# Reshaping a minibinder against a sigma factor

The target was a sigma factor from *Odoribacter splanchnicus*, possibly a single domain of it.

Target sequence: MSFSSTDEYQKFETLFKQYYSGLVVYASRFTGNTENAEDFVHDLFIHIWEDNRILGTDHIKAYLFRNIQ

Starting binder: MSEAERRRQAELLARMRALLDEAIGYKDRFIEEDERNLPGGEVAPEVEKLASGVFMFQELVARKPTSIPILEKIVAQLEDLVARMEAVKRRRQQ

Folding the sequences together gives this model.
Amino acid sequence: MSFSSTDEYQKFETLFKQYYSGLVVYASRFTGNTENAEDFVHDLFIHIWEDNRILGTDHIKAYLFRNIQ
Amino acid sequence: MSEAERRRQAELLARMRALLDEAIGYKDRFIEEDERNLPGGEVAPEVEKLASGVFMFQELVARKPTSIPILEKIVAQLEDLVARMEAVKRRRQQ
Repeated sequence: MSFSSTDEYQKFETLFKQYYSGLVVYASRFTGNTENAEDFVHDLFIHIWEDNRILGTDHIKAYLFRNIQ
Repeated sequence: MSEAERRRQAELLARMRALLDEAIGYKDRFIEEDERNLPGGEVAPEVEKLASGVFMFQELVARKPTSIPILEKIVAQLEDLVARMEAVKRRRQQ
């Protein structure tokens, strides 16, 4: 058995839903406003979407928060 | 905010919505084609990736961004997504 592309797609959507709003709140502490925080988090998720190798680890939460700081 | 800035924002919002609607249309078409044509009703990996991009932009648009620099970035990214989808459509019309 191997992972299908459907599983990677579902992982991305789950990750987005789970972390987007929390990451924006966290990032706004450093950017000073919500719009810049949203822009930063959006860029992070587009990067993850383009390079799905990032999705495949138990380190994804640490990756997301490290890239905000 | 100046009248020029309001006009620019309105133009970007309208463009953003139009591009998203186009991308959704491509996604729905490609999924329908793949489910009809591939064994077991599977969807091609390239279409699944594009559909996840559409998901992401639907979520971002639903958050109603208003900043002109952010709207310009989203529009450019949607233009790229649509261009990639148009390339898929052309390959399928061979």

All structures and effects below came from computational prediction and were not confirmed by experiment.

## Step 1

With the binder replacements Met56→Gln and Leu81→Val, predicted affinity fell sharply from that of the starting design, which remained the template. No reliable complex emerged. Met56 had nestled among the target's Phe12, Phe16, Phe45, Ile46 and Trp49, while Leu81 had rested against Trp49. Polar glutamine probably suited this oily patch poorly, and valine offered less reach.

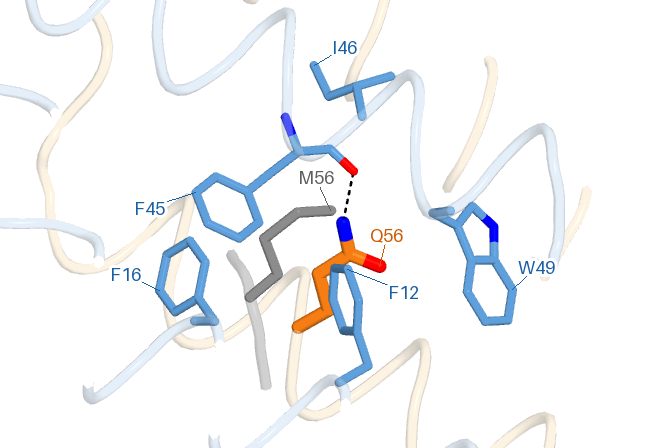
Met56→Gln beside target Phe12, Phe16, Phe45, Ile46 and Trp49, with the old side chain gray, the new one orange and target residues blue. In every panel, a dashed line is a polar contact in that particular model; the text counts only contacts that most of the models share.

## Step 2

Modelled binding, given Phe55→Tyr and Arg63→Ile, dropped steeply below the template's. In the binder's second helix, Phe55 had lain against target Glu13, Phe16 and Lys17, and Arg63 against Tyr20. The variant could not be placed with confidence, leaving it unclear whether the added hydroxyl or the loss of the long arginine mattered more.

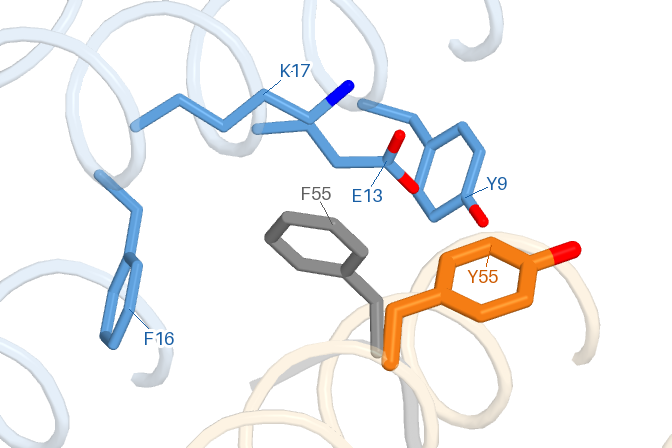
Phe55→Tyr laid onto the template's pose, near target Tyr9, Glu13, Phe16 and Lys17.

## Step 3

Arg63→Ile with Leu81→Tyr left predicted affinity greatly diminished, and the template stood. The binder's original side chains had met target Tyr20 and Trp49, respectively, but the new arrangement was uncertain. Isoleucine's presence in both this loss and the previous one cast suspicion on it, though it was never tested alone.

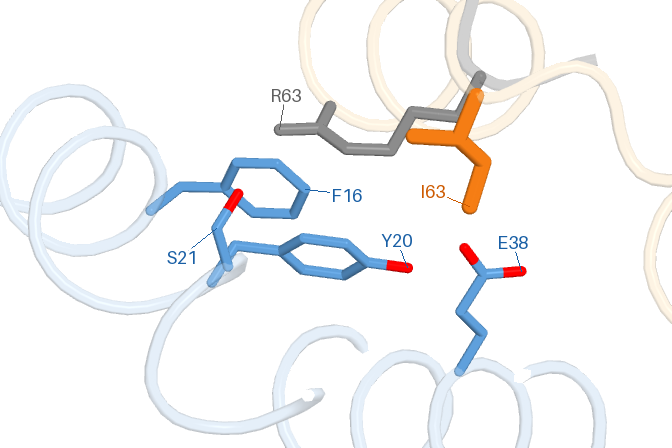
Arg63→Ile laid onto the template's pose, near target Phe16, Tyr20 and Glu38.

## Step 4

With Glu48→Lys and Thr66→Ser, predicted affinity increased, and this variant became the template. Binder Glu48 had touched target Ser5 and Thr6, hydrogen-bonding to the latter's backbone; lysine instead formed a salt bridge with Asp7. In the binder's loop, Ser66 made a backbone hydrogen bond to target Glu35, where threonine had had no steady contact. These gains apparently outweighed lost packing elsewhere, including that of binder Phe57 against target Ile46.

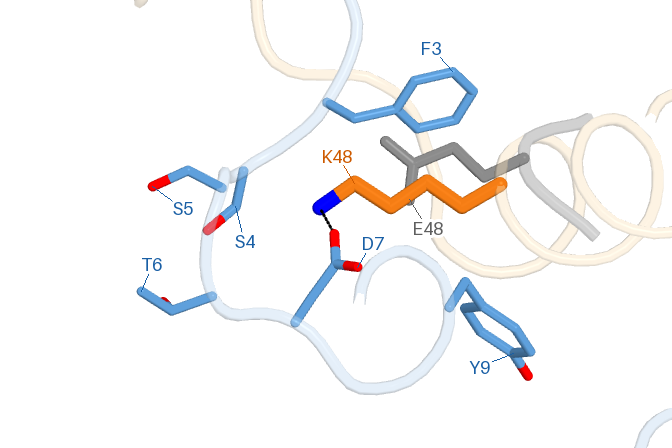
Glu48→Lys near target Ser5, Thr6 and Asp7.

## Step 5

Computed binding, given Met56→Phe, Leu60→Tyr and Gln77→Asp, dropped below the template's. Binder Phe56 kept most of methionine's partners but traded target Trp49 for His42. Tyr60 added a hydrogen bond to that histidine, while Asp77, in the third helix, only grazed the target Ile46 that glutamine had covered. Binder Lys49 also lost its hydrogen bond to target Asn52. The new bond seemingly could not repay these losses.

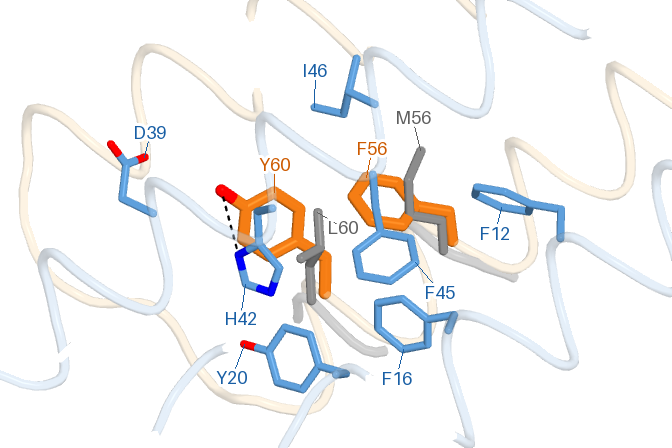
Met56→Phe and Leu60→Tyr among target Phe12, Phe16, His42, Phe45 and Ile46.

## Step 6

Pro45→Ala with Phe55→Arg left predicted affinity far below the template's, without a dependable model of the complex. Binder Pro45 had only brushed target Tyr9, whereas Phe55 had covered Glu13, Phe16 and Lys17. Exchanging that ring for a positive charge near a lysine was the likelier cause, although removing proline could also have changed the helix.

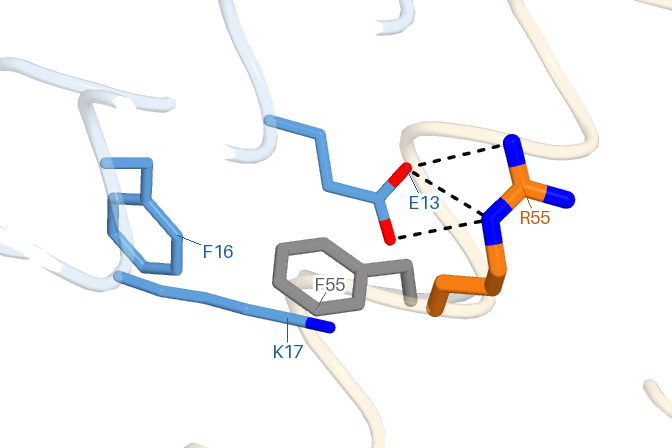
Phe55→Arg near target Glu13, Phe16 and Lys17.

## Step 7

With Gly41→Phe and Met56→Ala, expected affinity decreased greatly, so the template was kept. Binder Gly41 sat in a loop with no lasting target contact. No trustworthy placement was found, but alanine's single methyl group would plausibly leave a gap where methionine had filled the target's aromatic patch.

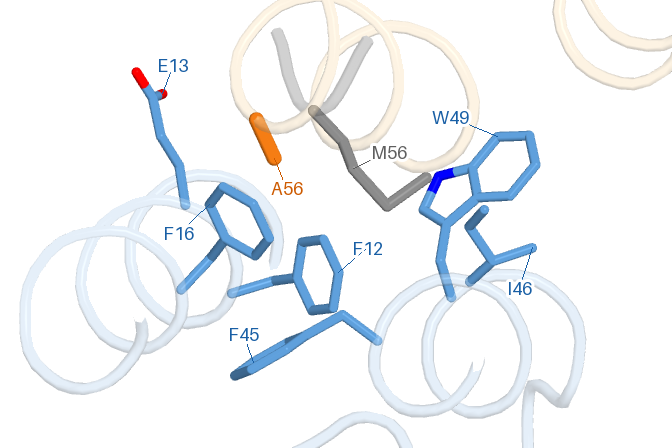
Met56→Ala facing target Phe12, Phe16, Phe45, Ile46 and Trp49.

## Step 8

Modelled binding, given Lys48→Leu, Met56→Pro and Leu81→Ile, fell far short of the template's. Binder Leu48 touched target Ser5 but gave up the salt bridge to Asp7. Pro56 no longer reached target Phe45 or Trp49 and, lacking a backbone NH, probably strained its helix too. Ile81 preserved the contact with Trp49.

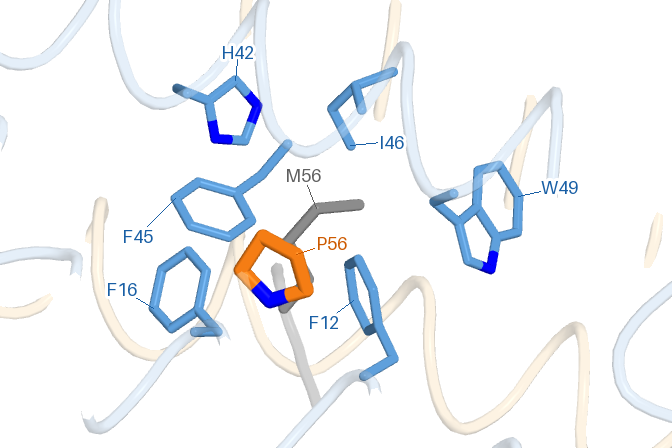
Met56→Pro facing target Phe12, Phe16, Phe45, Ile46 and Trp49.

## Step 9

Lys48→Gln, Ser66→Thr and Ser67→Asp left predicted affinity about level, and the template was unchanged. Binder Gln48 exchanged the salt bridge with target Asp7 for a hydrogen bond to the Thr6 backbone. Both loop positions kept their backbone hydrogen bonds to target Glu35, and Thr66 added another bond to it. The salt bridge thus appeared replaceable.

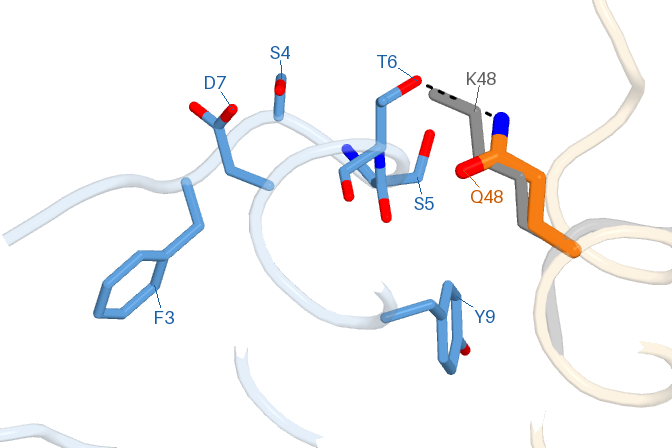
Lys48→Gln near target Thr6 and Asp7.

## Step 10

With Lys48→Gln and Leu60→Phe, predicted affinity rose, giving a new template. Binder Gln48 rested against target Thr6 instead of pairing with Asp7. Where Leu60 had touched only target His42, phenylalanine spanned Phe16, His42 and Ile46. This wider nonpolar coverage was a plausible source of the gain, though the two replacements were not separated.

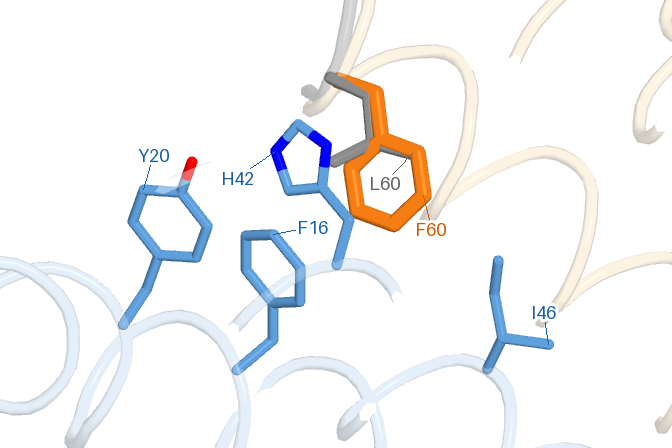
Leu60→Phe among target Phe16, Tyr20, His42 and Ile46.

## Step 11

Computed binding, given Met56→Ile, Phe60→Asn and Lys73→Asn, dropped far below the template's, and the complex was poorly defined. The binder's Met56 and Phe60 had covered the target's hydrophobic patch, while Lys73 had formed salt bridges with Asp39 and Asp43. Shorter side chains probably compromised both packing and charge pairing.

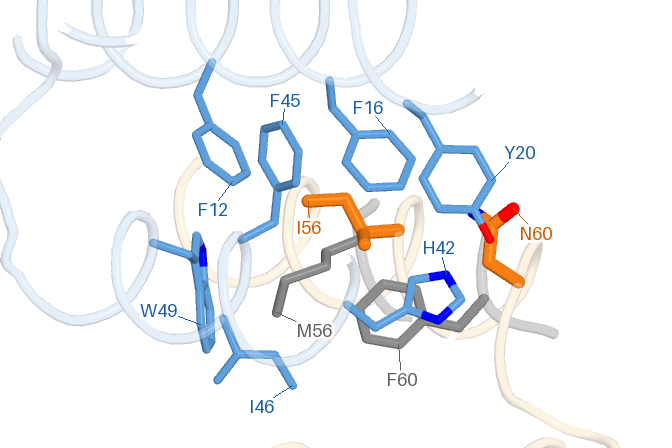
Met56→Ile and Phe60→Asn near target Phe12, Phe16, His42, Ile46 and Trp49.

## Step 12

Gln48→Glu, Ser52→Ile and Leu81→Phe improved predicted affinity, and all three entered the template. Binder Ser52 had touched target Tyr9 and hydrogen-bonded to Trp49; isoleucine gave up that bond but fitted against Glu8, Tyr9, Phe12 and Trp49, a largely aromatic surface suited to a nonpolar side chain. Glu48 gained a hydrogen bond to target Thr6 and contact with Glu8, while Phe81 stayed against Trp49. Binder Gln77 also gained a hydrogen bond to target Asp43. Any of these changes could have contributed.

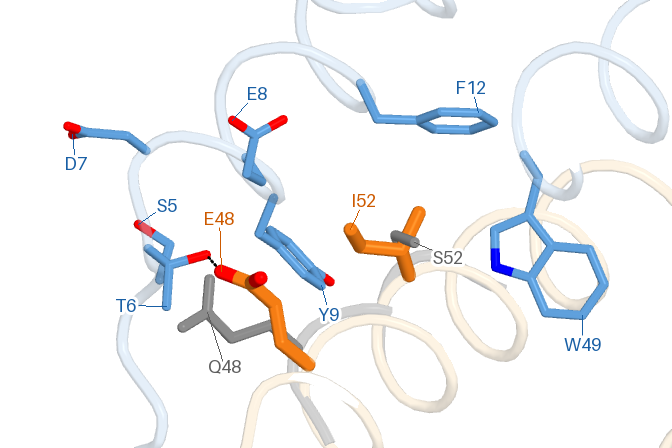
Gln48→Glu and Ser52→Ile near target Thr6, Glu8, Tyr9, Phe12 and Trp49.

## Step 13

With Ile52→Met, Gly53→Leu and Phe60→Leu, expected affinity decreased sharply from the template's. No convincing complex was obtained. The variant gave up the binder's broadly packed Ile52 and Phe60, and it put bulk where Gly53 had just skimmed target Trp49. Crowding there was possible, especially since leucine at 60 had been tolerated in earlier templates.

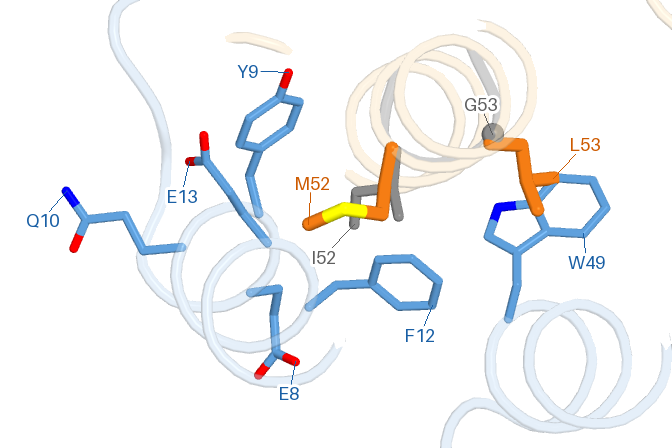
Ile52→Met and Gly53→Leu laid onto the template's pose, near target Tyr9, Phe12 and Trp49.

## Step 14

Modelled binding, given Lys49→Leu and Phe81→Tyr, dropped steeply against the template, with no reliable docking. Binder Lys49 had lain against target Trp49 and Glu50, hydrogen-bonding to their backbones and to Asn52. Leucine's side chain cannot donate such bonds. Tyrosine at binder position 81, next to target Trp49, had also featured in step 3, so its hydroxyl was another suspect.

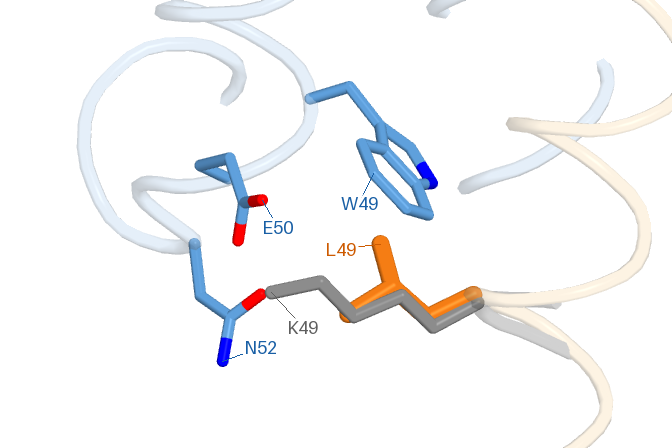
Lys49→Leu laid onto the template's pose, near target Trp49, Glu50 and Asn52.

## Step 15

Ala51→Met, Ile52→Phe and Ile70→Leu left predicted affinity much lower than the template's. Binder Met51 kept target Tyr9 but lost Phe3, and Phe52 exchanged target Glu8 for Leu55. Leu70 shifted from target Glu35 toward Glu38 and His42 while keeping Asp39, and binder Ser66 lost its backbone bond to Glu35. The added bulk may have shifted the binder, but with other contacts gained, the size of the loss was not well explained.

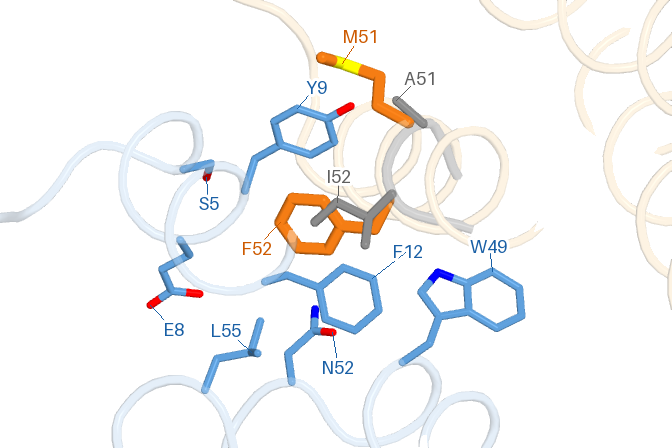
Ile52→Phe and Ala51→Met near target Glu8, Tyr9, Phe12, Trp49 and Leu55.

## Step 16

With Ser67→Arg and Arg84→Asn, predicted affinity stayed roughly level, and the template was retained. Binder Arg67 kept the backbone bond to target Glu35, with packing in place of serine's other hydrogen bond. Asn84 lost arginine's contact with target Trp49 and its salt bridge to Glu50. That bridge was apparently dispensable, unless Arg67 compensated.

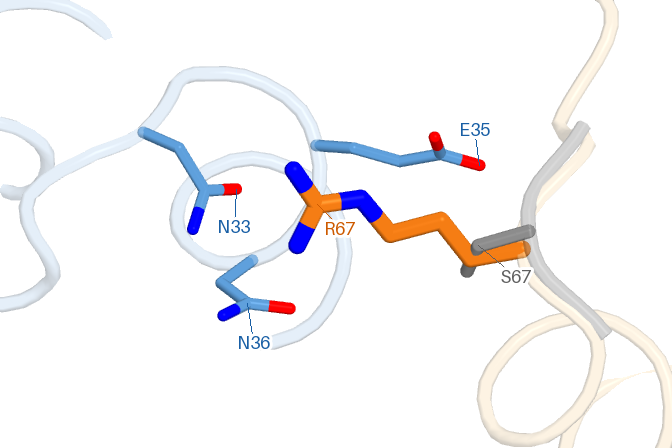
Ser67→Arg near target Asn33, Glu35 and Asn36.

## Step 17

Computed binding, given the binder replacements Glu35→Gln and Glu59→His, dropped below the template's. Gln35, in the first helix, only grazed the target's N-terminus, where glutamate had made no steady contact. His59 added target Tyr20 to the existing Phe16 contact, while binder Arg63 left Phe16 and formed a salt bridge with Glu38. Binder Lys49 and Ile52 lost packing against target Glu50 and Glu8, respectively. These mixed changes did not clearly explain the decline.

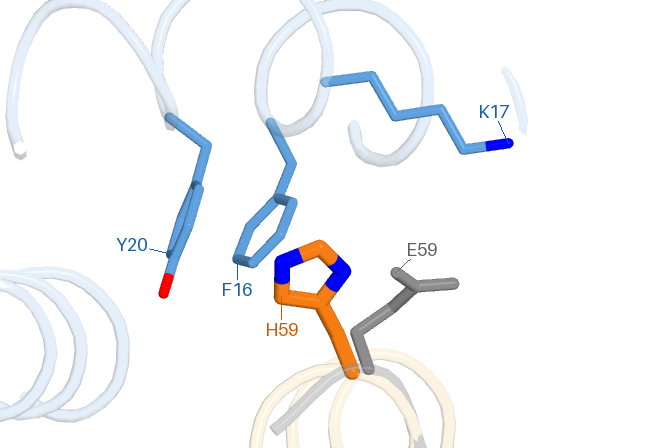
Glu59→His near target Phe16, Lys17 and Tyr20.

## The resulting design

The step 12 template was the best overall, with a confidently modelled interface and predicted binding far stronger than at the start. It carried Ser52→Ile, Leu60→Phe, Thr66→Ser and Leu81→Phe, with position 48 back at glutamate.

Final binder: MSEAERRRQAELLARMRALLDEAIGYKDRFIEEDERNLPGGEVAPEVEKLAIGVFMFQEFVARKPSSIPILEKIVAQLEDFVARMEAVKRRRQQ

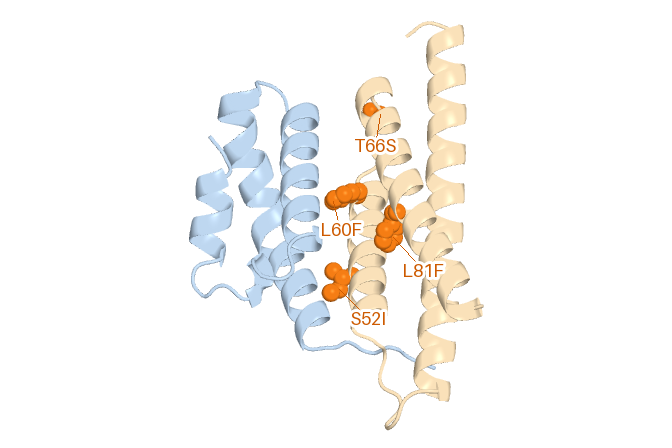
The whole final complex, with the target pale blue, the binder pale orange and side chains that differ from the start as orange spheres.

## What this target wants

The predictions favored a hydrophobic core of binder Ile52, Phe55, Met56 and Phe60 against the target's Tyr9, Phe12, Phe16, Phe45, Ile46 and Trp49, with binder Phe81 also against Trp49. Around it, they favored keeping binder Lys49 for hydrogen bonds, Lys73 opposite target Asp39 and Asp43, and the loop backbone at 66 and 67 near target Glu35. Binder position 48 accepted several long polar side chains, and 67 and 84 appeared tolerant.

The predictions argued against replacing Met56 or Phe55, adding bulk at 51 and 53, shortening Arg63, or placing polar groups at 60 and 81. Because replacements always came in combination, these preferences remain inferences about individual positions.